# Fitting a nanobody to the small subunit of exodeoxyribonuclease 7

The surface this nanobody covers on the exodeoxyribonuclease 7 small subunit from Chloroflexota is helical, with leucines, isoleucines and aromatic rings among glutamines and acidic side chains. All structures and outcomes here come from computation, not experiment.

Target: MAKANPAVEQLTYEQALQELEKILADLESESRGLDDTMNLFERGRQLIQHCQTLLDKAELKVRTLGQNNDIEETED

Starting nanobody: QVQLVESGGGSVQAGGSLRLSCAASGNTFLIYAMGWFRQAPGKEREGVAALRRLNGSTYYADSVKGRFTVSLDNAKNTVYLQMNSLKPEDTALYYCAALRLPGFPFGNPGNPNLYWGQGTQVTVSA

Numbering runs sequentially along each chain, without an antibody scheme. Replaced residues are always the nanobody's, and the residues they touch are the target's. Each mutant is built on the best design so far and compared with it.

## 1. Positions 29, 32 and 59

Phe29 packs against Leu27 and Phe41, Tyr32 against Ile48, Gln52 and Leu55, and Tyr59 grazes Glu59. Do proline, leucine and aspartate in their respective places make a better binder?

Prediction: No, a poorer one, with no reliable pose. Losing aromatic packing may contribute.

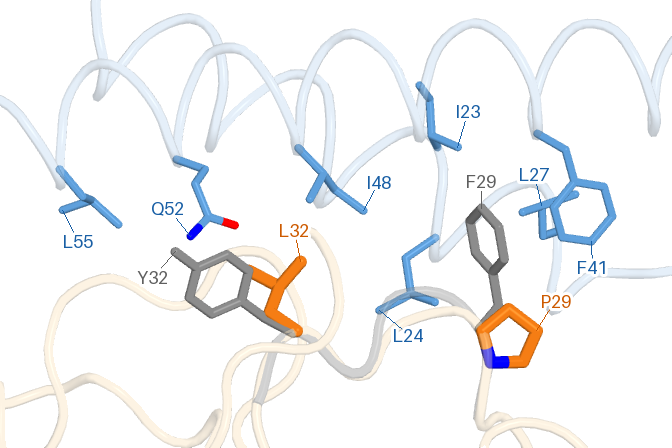
Proline at 29 and leucine at 32, overlaid on the earlier pose near target Phe41 and Ile48, with old side chains gray, new ones orange and target residues blue. Throughout, dashed lines are the polar contacts of just the one model drawn; the discussion ignores those that don't recur across predictions.

## 2. Positions 27, 52 and 102

Asn27 brushes Glu28, and Arg52 forms salt bridges with Asp56 and Glu59. Pro102 sits against Leu17, Leu20, Ile48 and Cys51, its backbone hydrogen-bonded to Tyr13. Is binding better, worse or the same with histidine in place of Asn27 and leucines in place of the other two?

Prediction: Worse. The mutant cannot be placed confidently. Leucine cannot form salt bridges and may fit proline's niche badly.

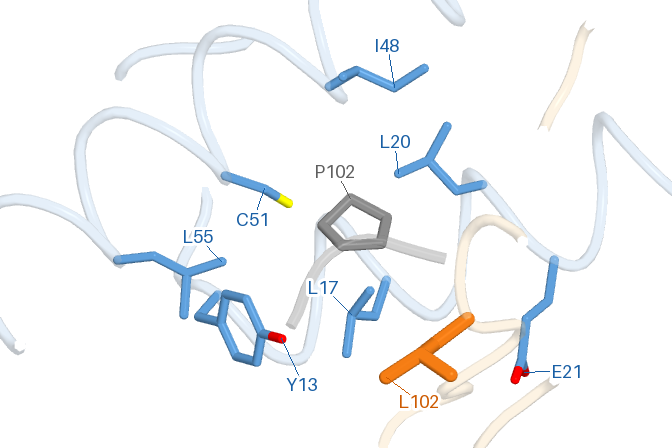
Leucine at 102, overlaid on the earlier pose near target Tyr13, Leu20 and Ile48.

## 3. Position 59

Does binding survive phenylalanine in place of Tyr59, which only skims Glu59?

Prediction: Yes, about intact. The hydroxyl seems dispensable, though the pose is uncertain. Tyrosine stays.

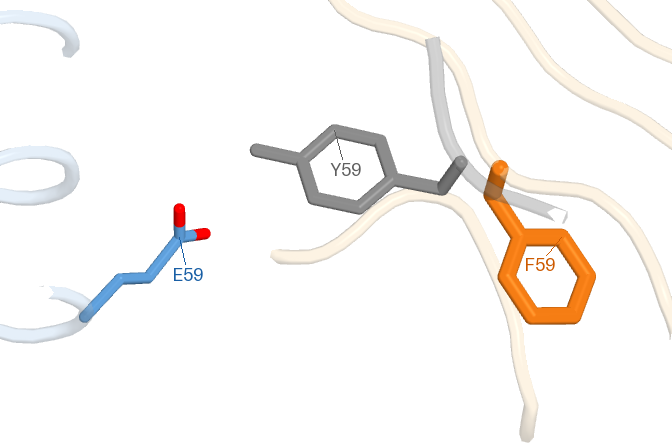
Phenylalanine at 59 beside target Glu59.

## 4. Positions 29 and 104

Phe29 rests on Leu27 and Phe41, and Phe104 on Leu55 and Glu59. Would serine in place of Phe29 and alanine in place of Phe104 improve the binder?

Prediction: No, it gets worse, with no trustworthy pose. The small side chains probably cover too little hydrophobic surface.

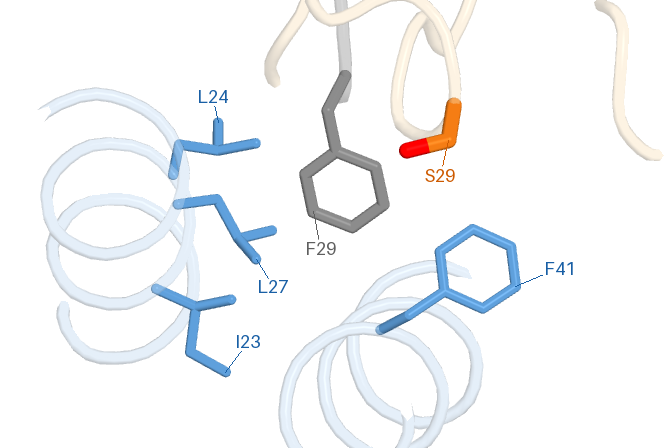
Serine at 29 near target Leu27 and Phe41.

## 5. Positions 29 and 55

Phe29 contacts Leu27 and Phe41, while Asn55 leans on Gln52. Where does the mutant stand with methionine in place of Phe29 and aspartate in place of Asn55?

Prediction: Ahead, and both replacements carry forward. Met29 keeps only Phe41, which Leu30 now also reaches, while Leu54 loses Ile48. Asp55 hydrogen-bonds to Gln52, a plausible gain, although either replacement could be responsible.

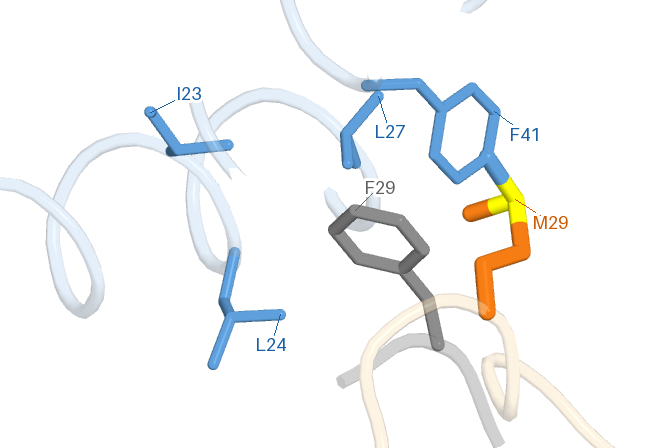
Methionine at 29 near target Leu27 and Phe41.

## 6. Positions 30 and 52

Leu30 packs against Leu24, Phe41, Gly44 and Ile48. Arg52 lies on Gln52 and pairs with Asp56. Is binding worse or better with phenylalanine in place of Leu30 and tyrosine in place of Arg52?

Prediction: Worse. Phe30 adds Ile23 and Leu27, but the pose shifts, Tyr52 meets Arg63 instead, and Pro102 loses Leu17. The extra packing may not repay the lost salt bridge.

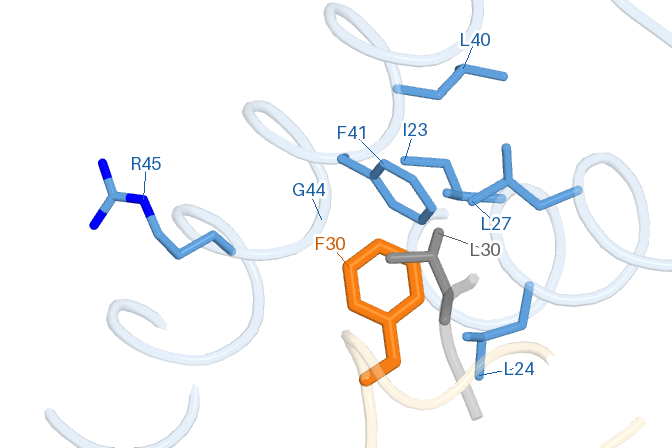
Phenylalanine at 30 among target Ile23, Leu24, Leu27 and Phe41.

## 7. Position 102

Pro102 bonds to Tyr13 through its backbone and nestles among Leu17, Leu20, Ile48 and Cys51. Does glycine in its place make a better binder?

Prediction: No, a far poorer one, without a dependable pose. This lone replacement suggests that the ring matters, filling a hydrophobic niche and stiffening the CDR3 loop.

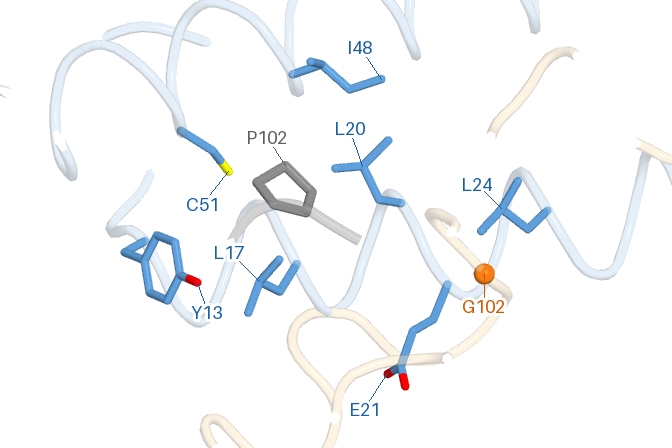
Glycine at 102, overlaid on the earlier pose near target Tyr13, Leu20 and Cys51.

## 8. Positions 101 and 104

Leu101 touches Leu17, Leu20, Glu21 and Leu24, and Phe104 covers Leu55. How does binding compare with tryptophan in place of Leu101 and leucine in place of Phe104?

Prediction: Far worse, and no convincing pose emerges. Both remain hydrophobic, so shape is the likely problem at one or both sites.

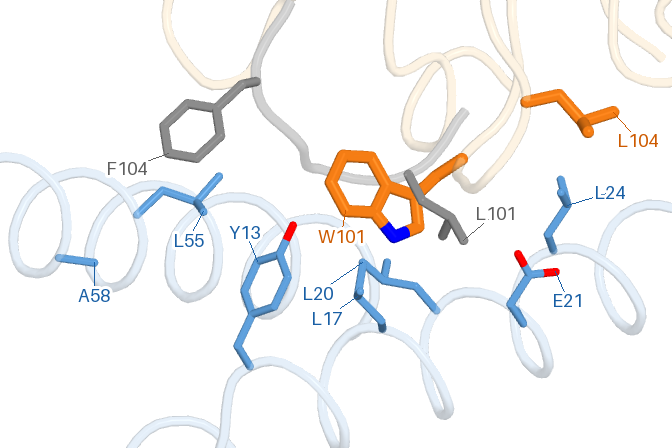
Tryptophan at 101 and leucine at 104 near target Leu20, Leu24 and Leu55.

## 9. Positions 100, 103 and 107

Arg100 packs on Leu24 and forms a salt bridge with Glu28. Gly103 grazes Tyr13 and Leu55, and Gly107 has no lasting contact. Does binding survive phenylalanine, methionine and leucine in their respective places?

Prediction: Yes, and it improves, so all three stay. Phe100 keeps Leu24, Met103 also brushes Leu17, and Leu107 makes no steady contact. The salt bridge goes, as do Tyr32's hydrogen bond to Gln52 and Pro102's contact with Leu17. Added hydrophobic cover may outweigh these losses.

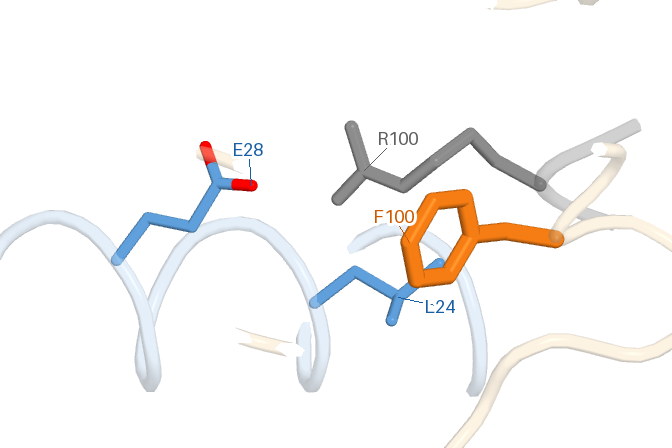
Phenylalanine at 100 beside target Leu24 and Glu28.

## 10. Position 105

Pro105 has no steady hold on the target. Would glycine in its place give a better binder?

Prediction: Yes, and it is kept. Gly105 makes no stable contact either, but Leu54 regains Ile48. A more flexible loop may let the nanobody settle better.

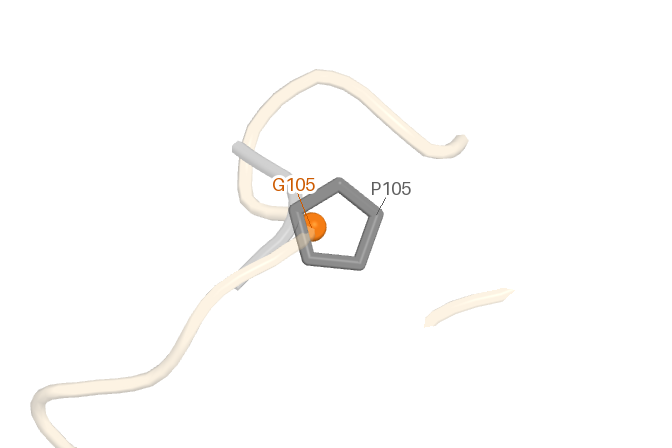
Glycine at 105, with no target residue close enough to draw.

## 11. Positions 29, 100 and 104

Met29 packs on Phe41, Phe100 on Leu24, and Phe104 on Leu55 and Glu59. Where do serine, arginine and isoleucine in their respective places leave the design?

Prediction: Far behind. Ser29 still meets Phe41, Arg100 restores the Glu28 salt bridge, and Pro102 regains Leu17, but Ile104 hardly reaches Leu55. Reduced hydrophobic cover is a plausible cause.

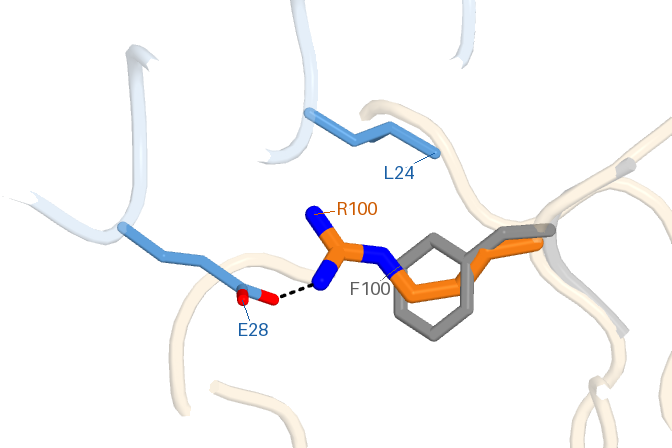
Arginine at 100 beside target Leu24 and Glu28.

## 12. Positions 57, 106 and 110

Ser57, Phe106 and Gly110 all lack steady target contacts. Is binding worse or better with lysine, leucine and asparagine in their respective places?

Prediction: Better, and all three carry forward. None gains a lasting contact, so contacts do not explain the improvement.

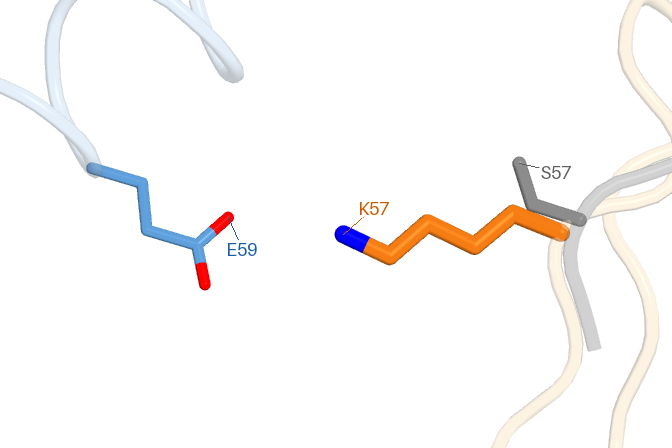
Lysine at 57 with target Glu59.

## 13. Positions 27 and 102

Asn27 now hydrogen-bonds to Glu28. Pro102 bonds to Tyr13 and packs against Leu20, Ile48 and Cys51. Do leucine in place of Asn27 and glutamate in place of Pro102 make a better binder?

Prediction: No, a far poorer one that cannot be reliably placed. Leucine's side chain cannot hydrogen-bond, and burying glutamate in a hydrophobic niche is probably costly.

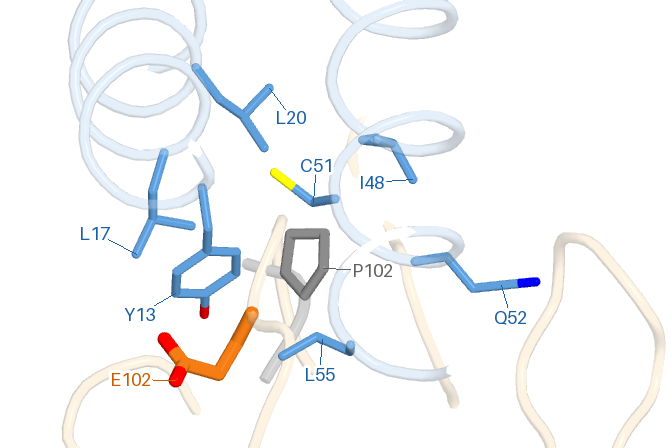
Glutamate at 102, overlaid on the earlier pose near target Leu20, Ile48 and Cys51.

## 14. Positions 53, 55 and 103

Arg53 has no steady partner, Asp55 hydrogen-bonds to Gln52 near the like-charged Asp56, and Met103 skims Tyr13 and Leu55. How does binding compare with asparagine in place of Asp55 and glycines in place of the other two?

Prediction: Far worse. The glycines change little in direct contact, but Asn55 only brushes Gln52 and Asp56, and Asn27 loses its bond to Glu28. The missing hydrogen bonds may contribute.

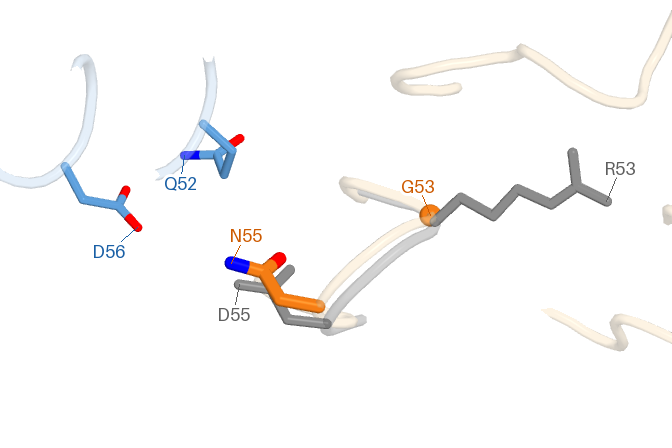
Asparagine at 55 and glycine at 53 near target Gln52 and Asp56.

## 15. Positions 30, 32 and 101

Leu30 touches Leu24, Phe41, Gly44, Arg45 and Ile48. Tyr32 meets Ile48 and Gln52, and Leu101 meets Leu17, Leu20 and Glu21. Does binding survive leucine in place of Tyr32 and arginines in place of Leu30 and Leu101?

Prediction: No, it weakens greatly, leaving no credible pose. Charges likely suit these largely hydrophobic patches poorly.

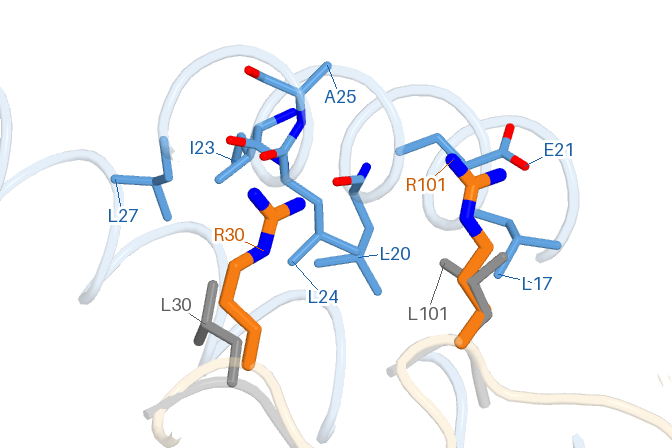
Arginines at 30 and 101, overlaid on the earlier pose near target Leu17, Leu20 and Leu24.

## 16. Positions 27, 52 and 54

Asn27 bonds to Glu28, Arg52 touches Gln52 and pairs with Asp56, and Leu54 packs against Ile48, Gln49 and Gln52. Would serine, glutamine and serine in their respective places give a better binder?

Prediction: No, a far worse one, with an unresolved pose. Losing both charge pairing and leucine packing could explain it.

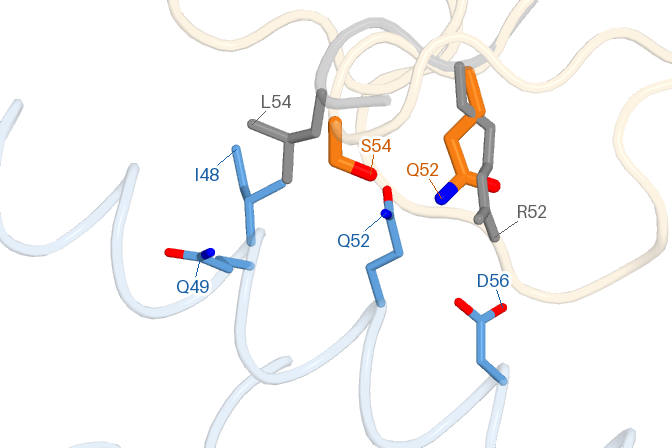
Glutamine at 52 and serine at 54, overlaid on the earlier pose near target Ile48, Gln52 and Asp56.

## What the predictions favor

Mutant 12 is the best overall, with a confidently modelled interface and far better predicted binding than the start. It carries Met29, Asp55, Lys57, Phe100, Met103, Gly105, Leu106, Leu107 and Asn110.

Final nanobody: QVQLVESGGGSVQAGGSLRLSCAASGNTMLIYAMGWFRQAPGKEREGVAALRRLDGKTYYADSVKGRFTVSLDNAKNTVYLQMNSLKPEDTALYYCAALFLPMFGLLNPNNPNLYWGQGTQVTVSA

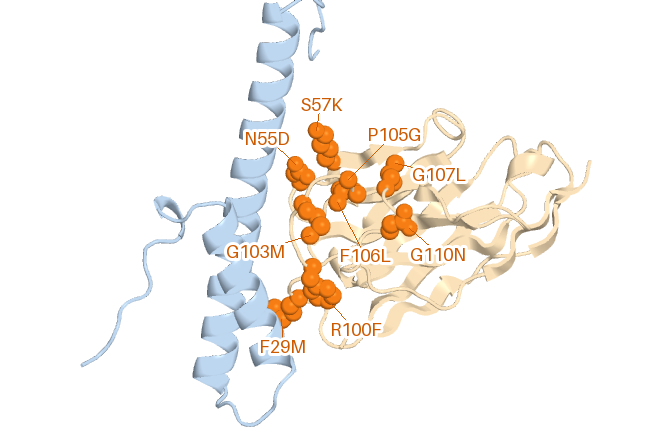
The final complex, target pale blue and nanobody pale orange, with side chains changed from the start as orange spheres.

The predictions favor a hydrophobic center. The clearest case is the nanobody's Pro102, set among target Tyr13, Leu20, Ile48 and Cys51. Around it, they favor leucines at nanobody positions 30, 54 and 101, methionine at 29, and aromatic rings at 32, 100 and 104. Away from direct contact, glycine beats proline at 105.

At the rim, they favor polar partners: Arg52 for target Asp56, Asp55 for target Gln52, and Asn27 for target Glu28. Most of these preferences come from combined replacements, so individual contributions remain uncertain.

The modelled results argue against replacing Pro102, shrinking Phe104, removing the charge at 52, or putting charged or bulkier side chains at 30 and 101.